Editing a nanobody against a MarR family regulator

The surface this nanobody covers is built around the end of a charged helix, the short loop that follows it, and an adjacent strand. Other helices flank the patch, adding a cluster of glutamates and a few hydrophobic side chains. The target is a DNA-binding transcriptional regulator of the MarR family from Laceyella.

Target sequence: MDDGKIGEHLLRLVQLYRDGLYLYHQTLQCQYKEMGLTMLQAKIIHLLKRDGPQPLGQVSRRLDMPNSSLSEIVDRLEDRGLLCRERDQKDRRVVRVHLSPACLKRLEALEEREVQMLRQMWPHAELDDILLLTEKLSRFVKILSKTIDKGVTVR

Starting nanobody: QVQLVESGGGLVQAGDSLRVSCAGSGFDIGRYSMGWFRQAPGKEREFVASISYTGYTNYADSVRGRFTISRDNAESMMYLQMNSLKPEDTAVYYCAATVAWRLRLTKEGQFYYWGQGTQVTVSS

Predicted structure:
């Protein structure tokens, strides 16, 4: 085994991973612009997409903004049919927010357009190559999740 | 519009195996992370297993090594294979779905949609 060569390629993998995160965030920004969202509205939608339904107070803390300011923005998103509020089943004093079915459907449509764009930019992709990449990325994600489980934070 | 329907529950003996299924309709299951929760009489609903839309799985410690979650996106199905069943596995088993893309989906509050549940009873 060539330990020096393994280390060299692991460094390249880390660099590619960081490039991938950057490109993913660029894609998200473009998608939310197409939905007509302000930057702050987009952050709220992204947080709910990433983490799922959650207490409004948790969103306030994660975005480092006052509850009253967040509530006003959530009101506007709710008026647009993009968010829903509901009371927590276990503690009725807690208000939870989640993405509406309409918002979820619009996000699915954006994801489908992303797949269509990849088809256009990769017209001669062979299925075997796509499957192999998918398999290897899946394994890499599992390795990264173990790193987080051991207390190493990737931020 | 989104509907989740569990099936495959029943009465079995301790040590037996059982597979419960969850059929999804009204949505593309491949865009969702899925999970199994269970509720024994008089107890809070608890996490059993989850599988992300890319296939990453997580299990409660009480079932790890005995239960296997899987999905078949083409058939709009999710499964829970339960081996070496114990009386304490007796519960109503619920399937659930979420658009959240976090890998560690273990809390019921993270799930948007829920099925009606299927009873699994394990006698000693």
């Amino acid at each position: 085994m060539d330990d020096g060569k393994i280390g060299e390629h692991l460094l390249r993998l880390v660099q590619l991973y960081r490039d991938g995160l950057y490109l993913y965030h660029q894609t998200l920004q473009c998608q939310y612009k197409e939905m007509g969202l302000t930057m702050l509205q987009a952050k709220i939608i992204h947080l709910l997409k990433r983490d799922g339904p959650q207490p409004l107070g948790q969103v306030s803390r994660r975005l480092d903004m006052p509850n009253s300011s967040l509530s006003e923005i959530v009101d506007r998103l709710e008026d647009r049919g993009l968010l829903c509020r509901e009371r927590d089943q276990k503690d009725r004093r807690v208000v939870r927010v989640h993405l509406s079915p309409a918002c979820l459907k619009r996000l699915e449509a954006l994801e489908e357009r992303e797949v269509q764009m990849l088809r256009q930019m990769w017209p001669h992709a062979e299925l075997d190559d796509i499957l192999l990449l998918t398999e290897k990325l899946s394994r890499f994600v599992k390795i990264l999740s173990k790193t987080i489980d051991k207390g190493v934070t990737v931020r | 519009q989104v509907q989740l329907v569990e099936s495959g529950g029943g009465l079995v003996q301790a040590g037996d195996s059982l597979r419960v299924s969850c059929a999804g309709s009204g949505f593309d299951i491949g865009r969702y992370s899925m999970g199994w929760f269970r509720q024994a009489p008089g107890k809070e609903r608890e996490f059993v297993a989850s599988i992300s839309y890319t296939g990453y799985t997580n299990y409660a410690d009480s079932v790890r090594g005995r239960f296997t979650i899987s999905r078949d996106n083409a058939e709009s199905m999710m499964y829970l294979q339960m081996n070496s069943l114990k009386p304490e596995d007796t519960a109503v088993y619920y399937c659930a779905a979420t658009v959240a893309w976090r890998l560690r989906l273990t809390k019921e509050g993270q799930f948007y949609y829920w099925g009606q549940g299927t009873q699994v009873t394990v006698s000693s």

None of these binders has been made or assayed; all structures and outcomes are computed. Each chain is numbered sequentially, without an antibody numbering scheme, and CDR1, CDR2 and CDR3 are the nanobody's binding loops. Every edit is in the binder, and each variant is built from and compared with the incumbent, the best design so far.

1. What happens with Tyr56Arg and Trp101Leu? Tyr56 in CDR2 rests against the target's Lys142 and Ser145 and hydrogen bonds to that serine. Trp101 in CDR3 lies on the target's Lys49 and Arg50, and its backbone hydrogen bonds to the backbone of Arg50. Result: Predicted affinity falls sharply, and the starting design remains the incumbent. The variant cannot be placed reliably on the target, so its contacts are unknown. An arginine beside Lys142 may be repelled, but the effects of the two edits cannot be separated.

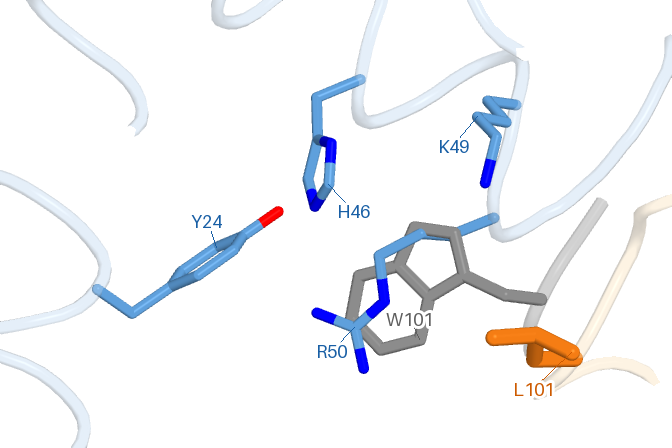
Trp101Leu is shown near target Tyr24, His46, Lys49 and Arg50, with the old side chain gray, the new one orange and the target's residues blue. The close-ups each come from a single predicted structure, whose polar contacts are dashed; only those that persist from model to model count as bonds in the text.

2. How does the pair Tyr56Asn and Tyr112Thr fare? Tyr56 lies on target Lys142 and Ser145. Tyr112 in CDR3 covers the target's Gly52, Pro53, His98, Leu99 and Leu104 and hydrogen bonds to the backbone of its Leu48. Result: The variant underperforms in silico and is dropped. No dependable binding geometry emerges. Both edits trade a broad ring for a short polar group, which probably cannot cover the same surface.

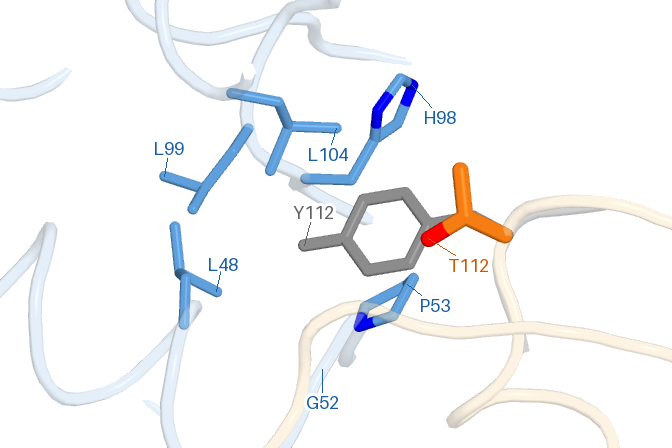
Tyr112Thr is shown with target Leu48, Gly52, Pro53, His98, Leu99 and Leu104.

3. What follows from Arg102His and Gly109Lys, both in CDR3? Arg102 packs against target Arg50 and Asp51, with a backbone hydrogen bond to the first and a salt bridge to the second, though it sits near the positive charges of target Arg50 and Arg62. The backbone of Gly109 hydrogen bonds to target Arg96. Result: The pair is predicted to be damaging, and the incumbent stays. The new contacts are uncertain. A mostly neutral histidine would be expected to give up the salt bridge, and the lysine may bring a like charge close to Arg96.

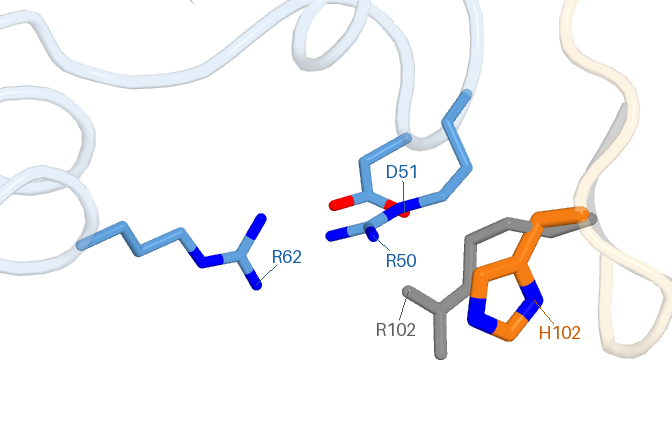
Arg102His is shown beside target Arg50, Asp51 and Arg62.

4. What do the CDR3 edits Leu105Ala and Phe111Tyr do? Leu105 has no lasting contact with the target, and Phe111 only grazes target Pro53. Result: Predicted affinity decreases, so neither edit is kept. The variant has no trustworthy placement, and the old contacts do not explain the loss. One possibility is that these residues help hold CDR3 in shape.

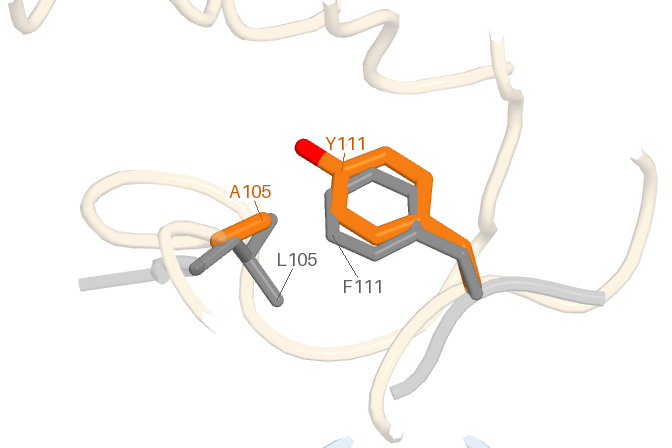
Phe111Tyr and Leu105Ala are shown, with no target residue near enough to draw.

5. How does the design respond to Leu103Asn and Tyr112Arg? Leu103 in CDR3 meets target Val141, while Tyr112 spans the target's loop and strand around Pro53 and His98. Result: The modelled interaction gets much weaker, and the variant is discarded. Its position on the target is unresolved. Putting an amide against a valine and a charge on a largely nonpolar patch probably costs hydration without supplying good partners in return.

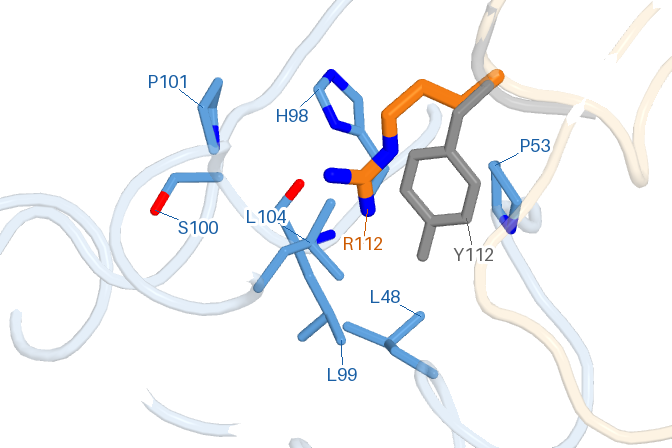
Tyr112Arg, with the variant laid onto the earlier design's pose, is shown among target residues including Leu48, Pro53, His98, Leu99 and Leu104.

6. What is the effect of Arg31Tyr with Thr54Gly? Arg31 in CDR1 leans on the target's Glu108 and forms salt bridges with its Glu111 and Glu112. Thr54 in CDR2 just brushes target Ser138. Result: The variant underperforms badly in silico, leaving the incumbent in place. No reliable complex is available to inspect. Tyrosine cannot offer the glutamates a positive charge, which is a plausible cause, although glycine may also loosen CDR2.

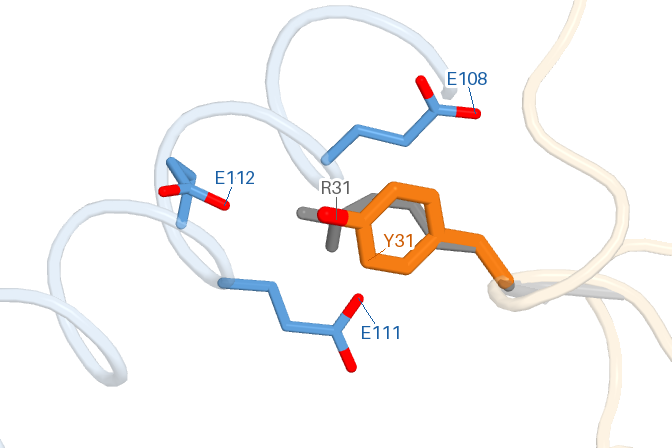
Arg31Tyr, with the variant superimposed on the earlier design's pose, is shown with target Glu108, Glu111 and Glu112.

7. What comes of Tyr56Phe and Trp101Ser? Tyr56 has its ring on target Lys142 and Ser145 and a hydrogen bond to the latter. Trp101 covers target Lys49 and Arg50 and bonds to Arg50 backbone to backbone. Result: Predicted affinity rises, and the variant becomes the incumbent with both edits. Phe56 keeps the packing without the hydrogen bond. Ser101 gives up the tryptophan's packing, but its backbone now bonds to the backbones of both Lys49 and Arg50. Elsewhere, binder Arg31 gains a salt bridge with target Glu108, and binder Arg102 stops packing against target Asp51. A small residue may let CDR3 settle closer to the helix end, though neither edit can be credited alone.

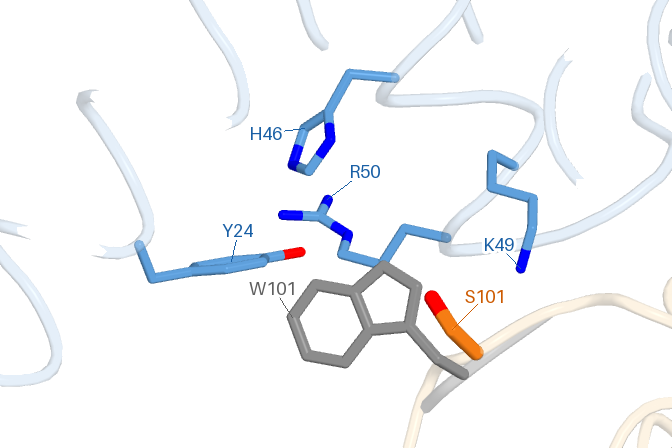
Trp101Ser is shown with target Tyr24, His46, Lys49 and Arg50.

8. How do Ser101Lys and Glu108Leu compare with the incumbent? Ser101 makes the backbone bonds to target Lys49 and Arg50, and the binder's own Glu108, in CDR3, lightly touches target Lys90. Result: The pair is predicted to be severely damaging and is not kept. The variant finds no convincing position. A lysine beside Lys49 and Arg50 would crowd positive charges together, and removing the glutamate may also forfeit a weak attraction to Lys90.

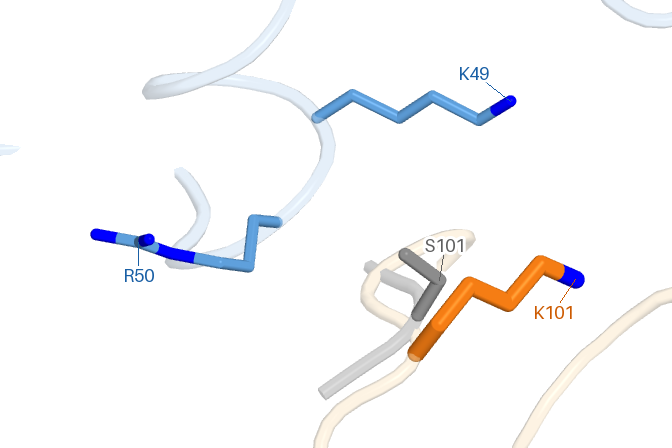
Ser101Lys is shown next to target Lys49 and Arg50.

9. What happens with Ser52Thr and Val99Tyr? Ser52 in CDR2 makes no consistent contact with the target. Val99 in CDR3 touches target Leu104 and hydrogen bonds through its backbone to target Lys49. Result: The modelled interaction gets stronger, and both edits pass into the new incumbent. Tyr99 retains the backbone bond, packs against the target's Lys49, Gly52, Pro53, His98, Leu99 and Leu104, and adds a hydrogen bond to the backbone of target Leu99. It appears to fill a hollow that valine only borders. Thr52 still stays clear of the target, but an indirect contribution cannot be excluded.

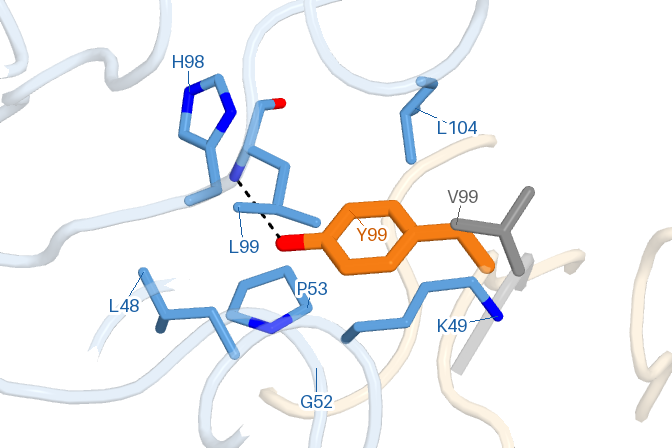
Val99Tyr is shown with target Leu48, Lys49, Gly52, Pro53, His98, Leu99 and Leu104.

10. What if Phe56Tyr and Tyr99Val restore two starting residues? Phe56 lies on target Lys142 and Ser145, and Tyr99 sits between the target's loop, its strand and its Leu104. Result: Predicted affinity falls steeply, and the incumbent holds. Tyr56 packs only against Ser145. Val99 keeps the backbone bond, but its packing is limited to target Lys49 and Leu104. Binder Tyr112 regains contacts with target Leu48, Gly52 and Leu104, apparently without making up the difference. Since Thr52 and Ser101 are still present, the loss points to Phe56, Tyr99 or both as important.

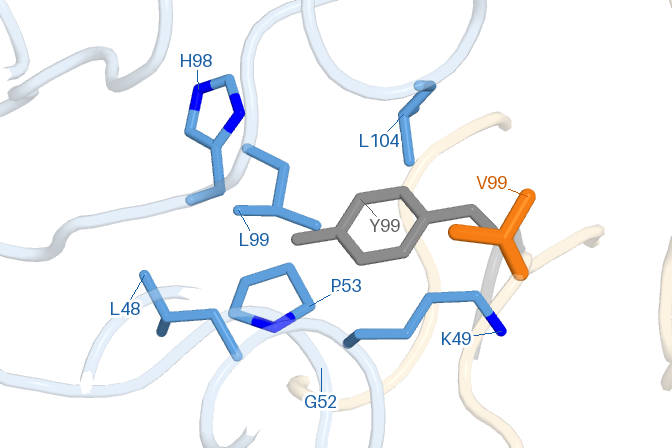
Tyr99Val is shown amid target Leu48, Lys49, Gly52, Pro53, His98, Leu99 and Leu104.

11. How does the variant with Tyr99Ile and Glu108His fare? Tyr99 reaches from target Lys49 to the backbone of target Leu99, while binder Glu108 skims target Lys90. Result: It underperforms by a wide margin in silico and is set aside. Ile99 packs only against target Lys49 and Leu104 and makes neither of the tyrosine's hydrogen bonds, and His108 has no stable contact. Binder Ser101 loses its backbone bond to Lys49, and Phe56 trades target Ser145 for Val141. Binder Arg31 gains packing on target Glu111, and Tyr112 a bond to target Leu48. Hydrophobicity alone seems insufficient at position 99, though His108 may share the blame.

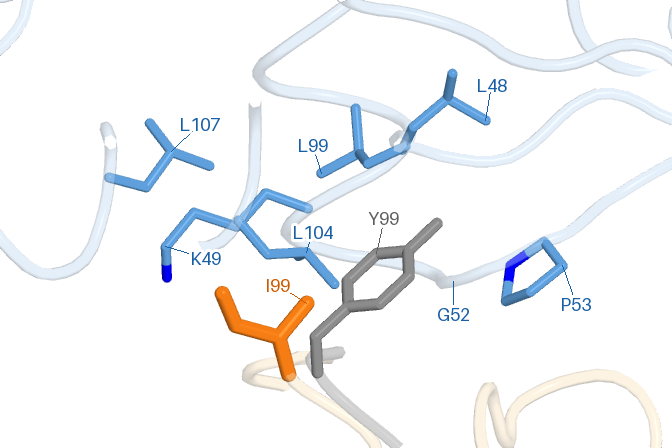
Tyr99Ile is shown with target Leu48, Lys49, Gly52, Pro53, Leu99, Leu104 and Leu107.

12. What do Gly109Ile and Gln110Leu do? Gly109 bonds through its backbone to target Arg96, and its CDR3 neighbour Gln110 makes glancing contact with target Asp51, Gly52 and Pro53. Result: Predicted affinity decreases greatly, and the incumbent is retained. Ile109 keeps the bond and adds packing against target Pro55 and Arg96, while Leu110 brushes Asp51 and Pro53. These contacts do not account for the loss. Perhaps the loop needs a backbone conformation that is easy for glycine and strained for a branched residue.

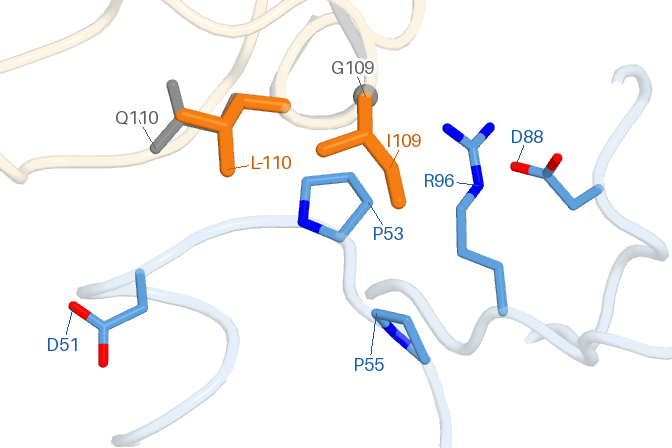
Gly109Ile and Gln110Leu are shown with target Asp51, Pro53, Pro55, Asp88 and Arg96.

13. What follows from Ala100Ile and Gln110Pro? Ala100 in CDR3 rests on target Asp51, and Gln110 skirts the target from Asp51 to Pro53. Result: The modelled interaction gets far weaker, so the edits are dropped. Ile100 touches target Asp51 and Gly52, and Pro110 grazes Pro53. However, binder Tyr99 loses its packing on Gly52 and Pro53, and Phe56 shifts from target Ser145 to Val141. Either the bulk of isoleucine or the rigidity of proline could be displacing the tyrosine.

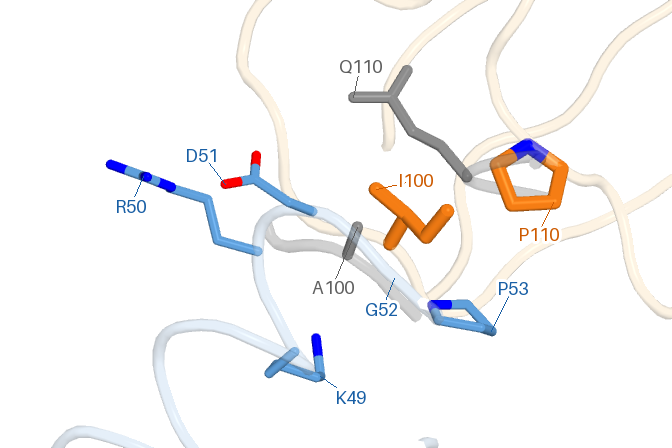
Ala100Ile and Gln110Pro are shown along target Lys49, Arg50, Asp51, Gly52 and Pro53.

14. What is the effect of Tyr99His with Tyr112Phe? Tyr99 lies across the target's loop and strand and bonds to the backbone of target Leu99. In the incumbent, Tyr112 packs against just target Pro53 and His98. Result: The pair is predicted to be damaging, and the incumbent stands. Phe112 preserves both contacts. His99 keeps the backbone bond to target Lys49 and packing on Lys49 and Leu104, but it bonds to the target backbone at Leu48 instead of Leu99 and loses the remaining packing. This suggests that the smaller ring lacks the necessary reach, although the edits are not tested separately.

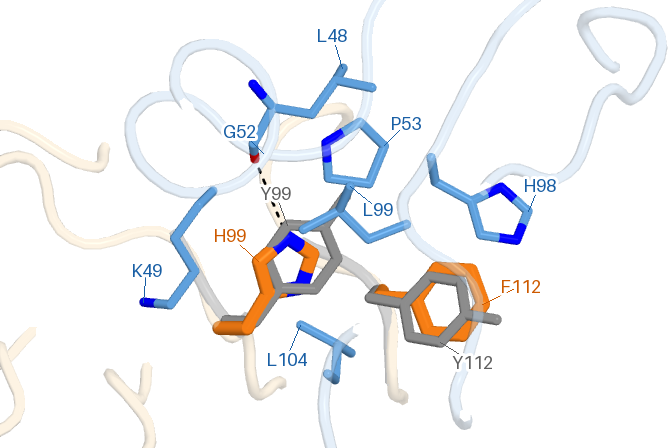
Tyr99His and Tyr112Phe are shown with target Leu48, Lys49, Gly52, Pro53, His98, Leu99 and Leu104.

15. How does the design respond to Leu103Phe and Gly109Phe? Leu103 sits against target Val141, and Gly109 makes its backbone bond to target Arg96. Result: Predicted affinity falls heavily, and the variant is rejected. Phe103 lies on target Ser145 instead of Val141, while binder Phe56 leaves Ser145 for target Ser138 and Val141. Phe109 keeps the backbone bond and meets target Gln54 and Gln58. The larger residue at 103 may disturb Phe56, and losing glycine may again strain CDR3.

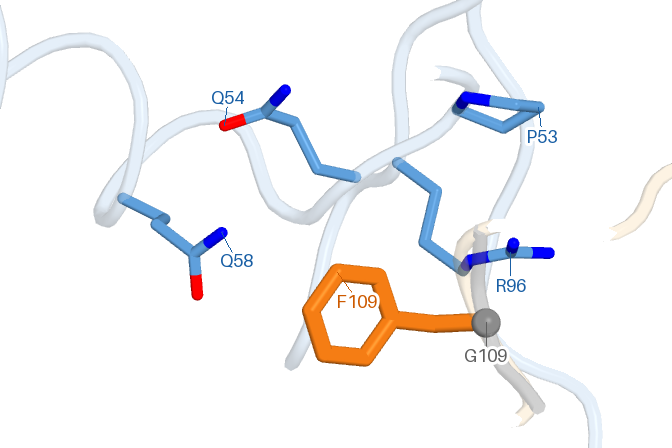
Gly109Phe is shown with target Pro53, Gln54, Gln58 and Arg96.

The best design overall is variant 9, which carries Ser52Thr, Tyr56Phe, Val99Tyr and Trp101Ser. It far outperforms the starting nanobody in silico, and its interface is predicted with moderate confidence.

Final nanobody: QVQLVESGGGLVQAGDSLRVSCAGSGFDIGRYSMGWFRQAPGKEREFVASITYTGFTNYADSVRGRFTISRDNAESMMYLQMNSLKPEDTAVYYCAATYASRLRLTKEGQFYYWGQGTQVTVSS

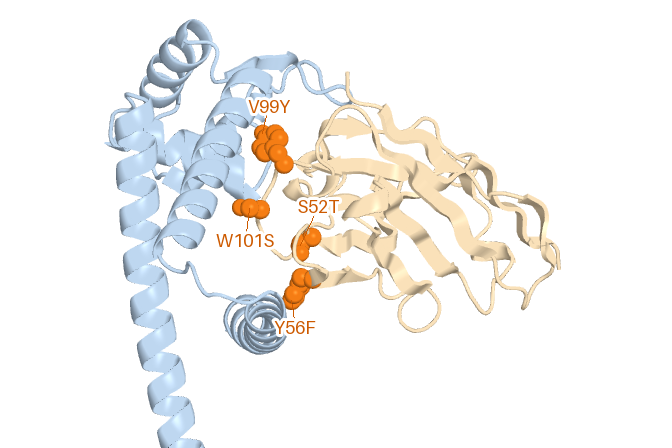
The whole final complex is shown with the target pale blue, the binder pale orange and the side chains that differ from the start as orange spheres.

Because the edits come in pairs, the preferences of single positions are inferences. The predictions favor an interface carried by CDR3, with a tyrosine at binder position 99 whose ring spans the target's loop and strand and whose hydroxyl can reach the backbone of target Leu99. Beside it they favor small residues, Ala100 and Ser101, with the binder's backbone bonding to target Lys49 and Arg50. Arg102 supplies a positive partner for target Asp51, Leu103 an aliphatic one for target Val141, and position 112 an aromatic ring for target Pro53 and His98. Glycine suits position 109, by target Arg96. Outside CDR3, the favored design keeps Arg31 facing the target's glutamates and places Phe56 on target Lys142 and Ser145.

The predictions disfavor variants that shorten residue 99, add bulk at 100, 103 or 109, remove the ring at 56 or 112, lose the arginine at 31 or 102, or put a lysine at 101 beside the target's basic helix end. They also favor leaving Leu105, Gln110 and Phe111 of the binder alone, even though these have little or no contact with the target.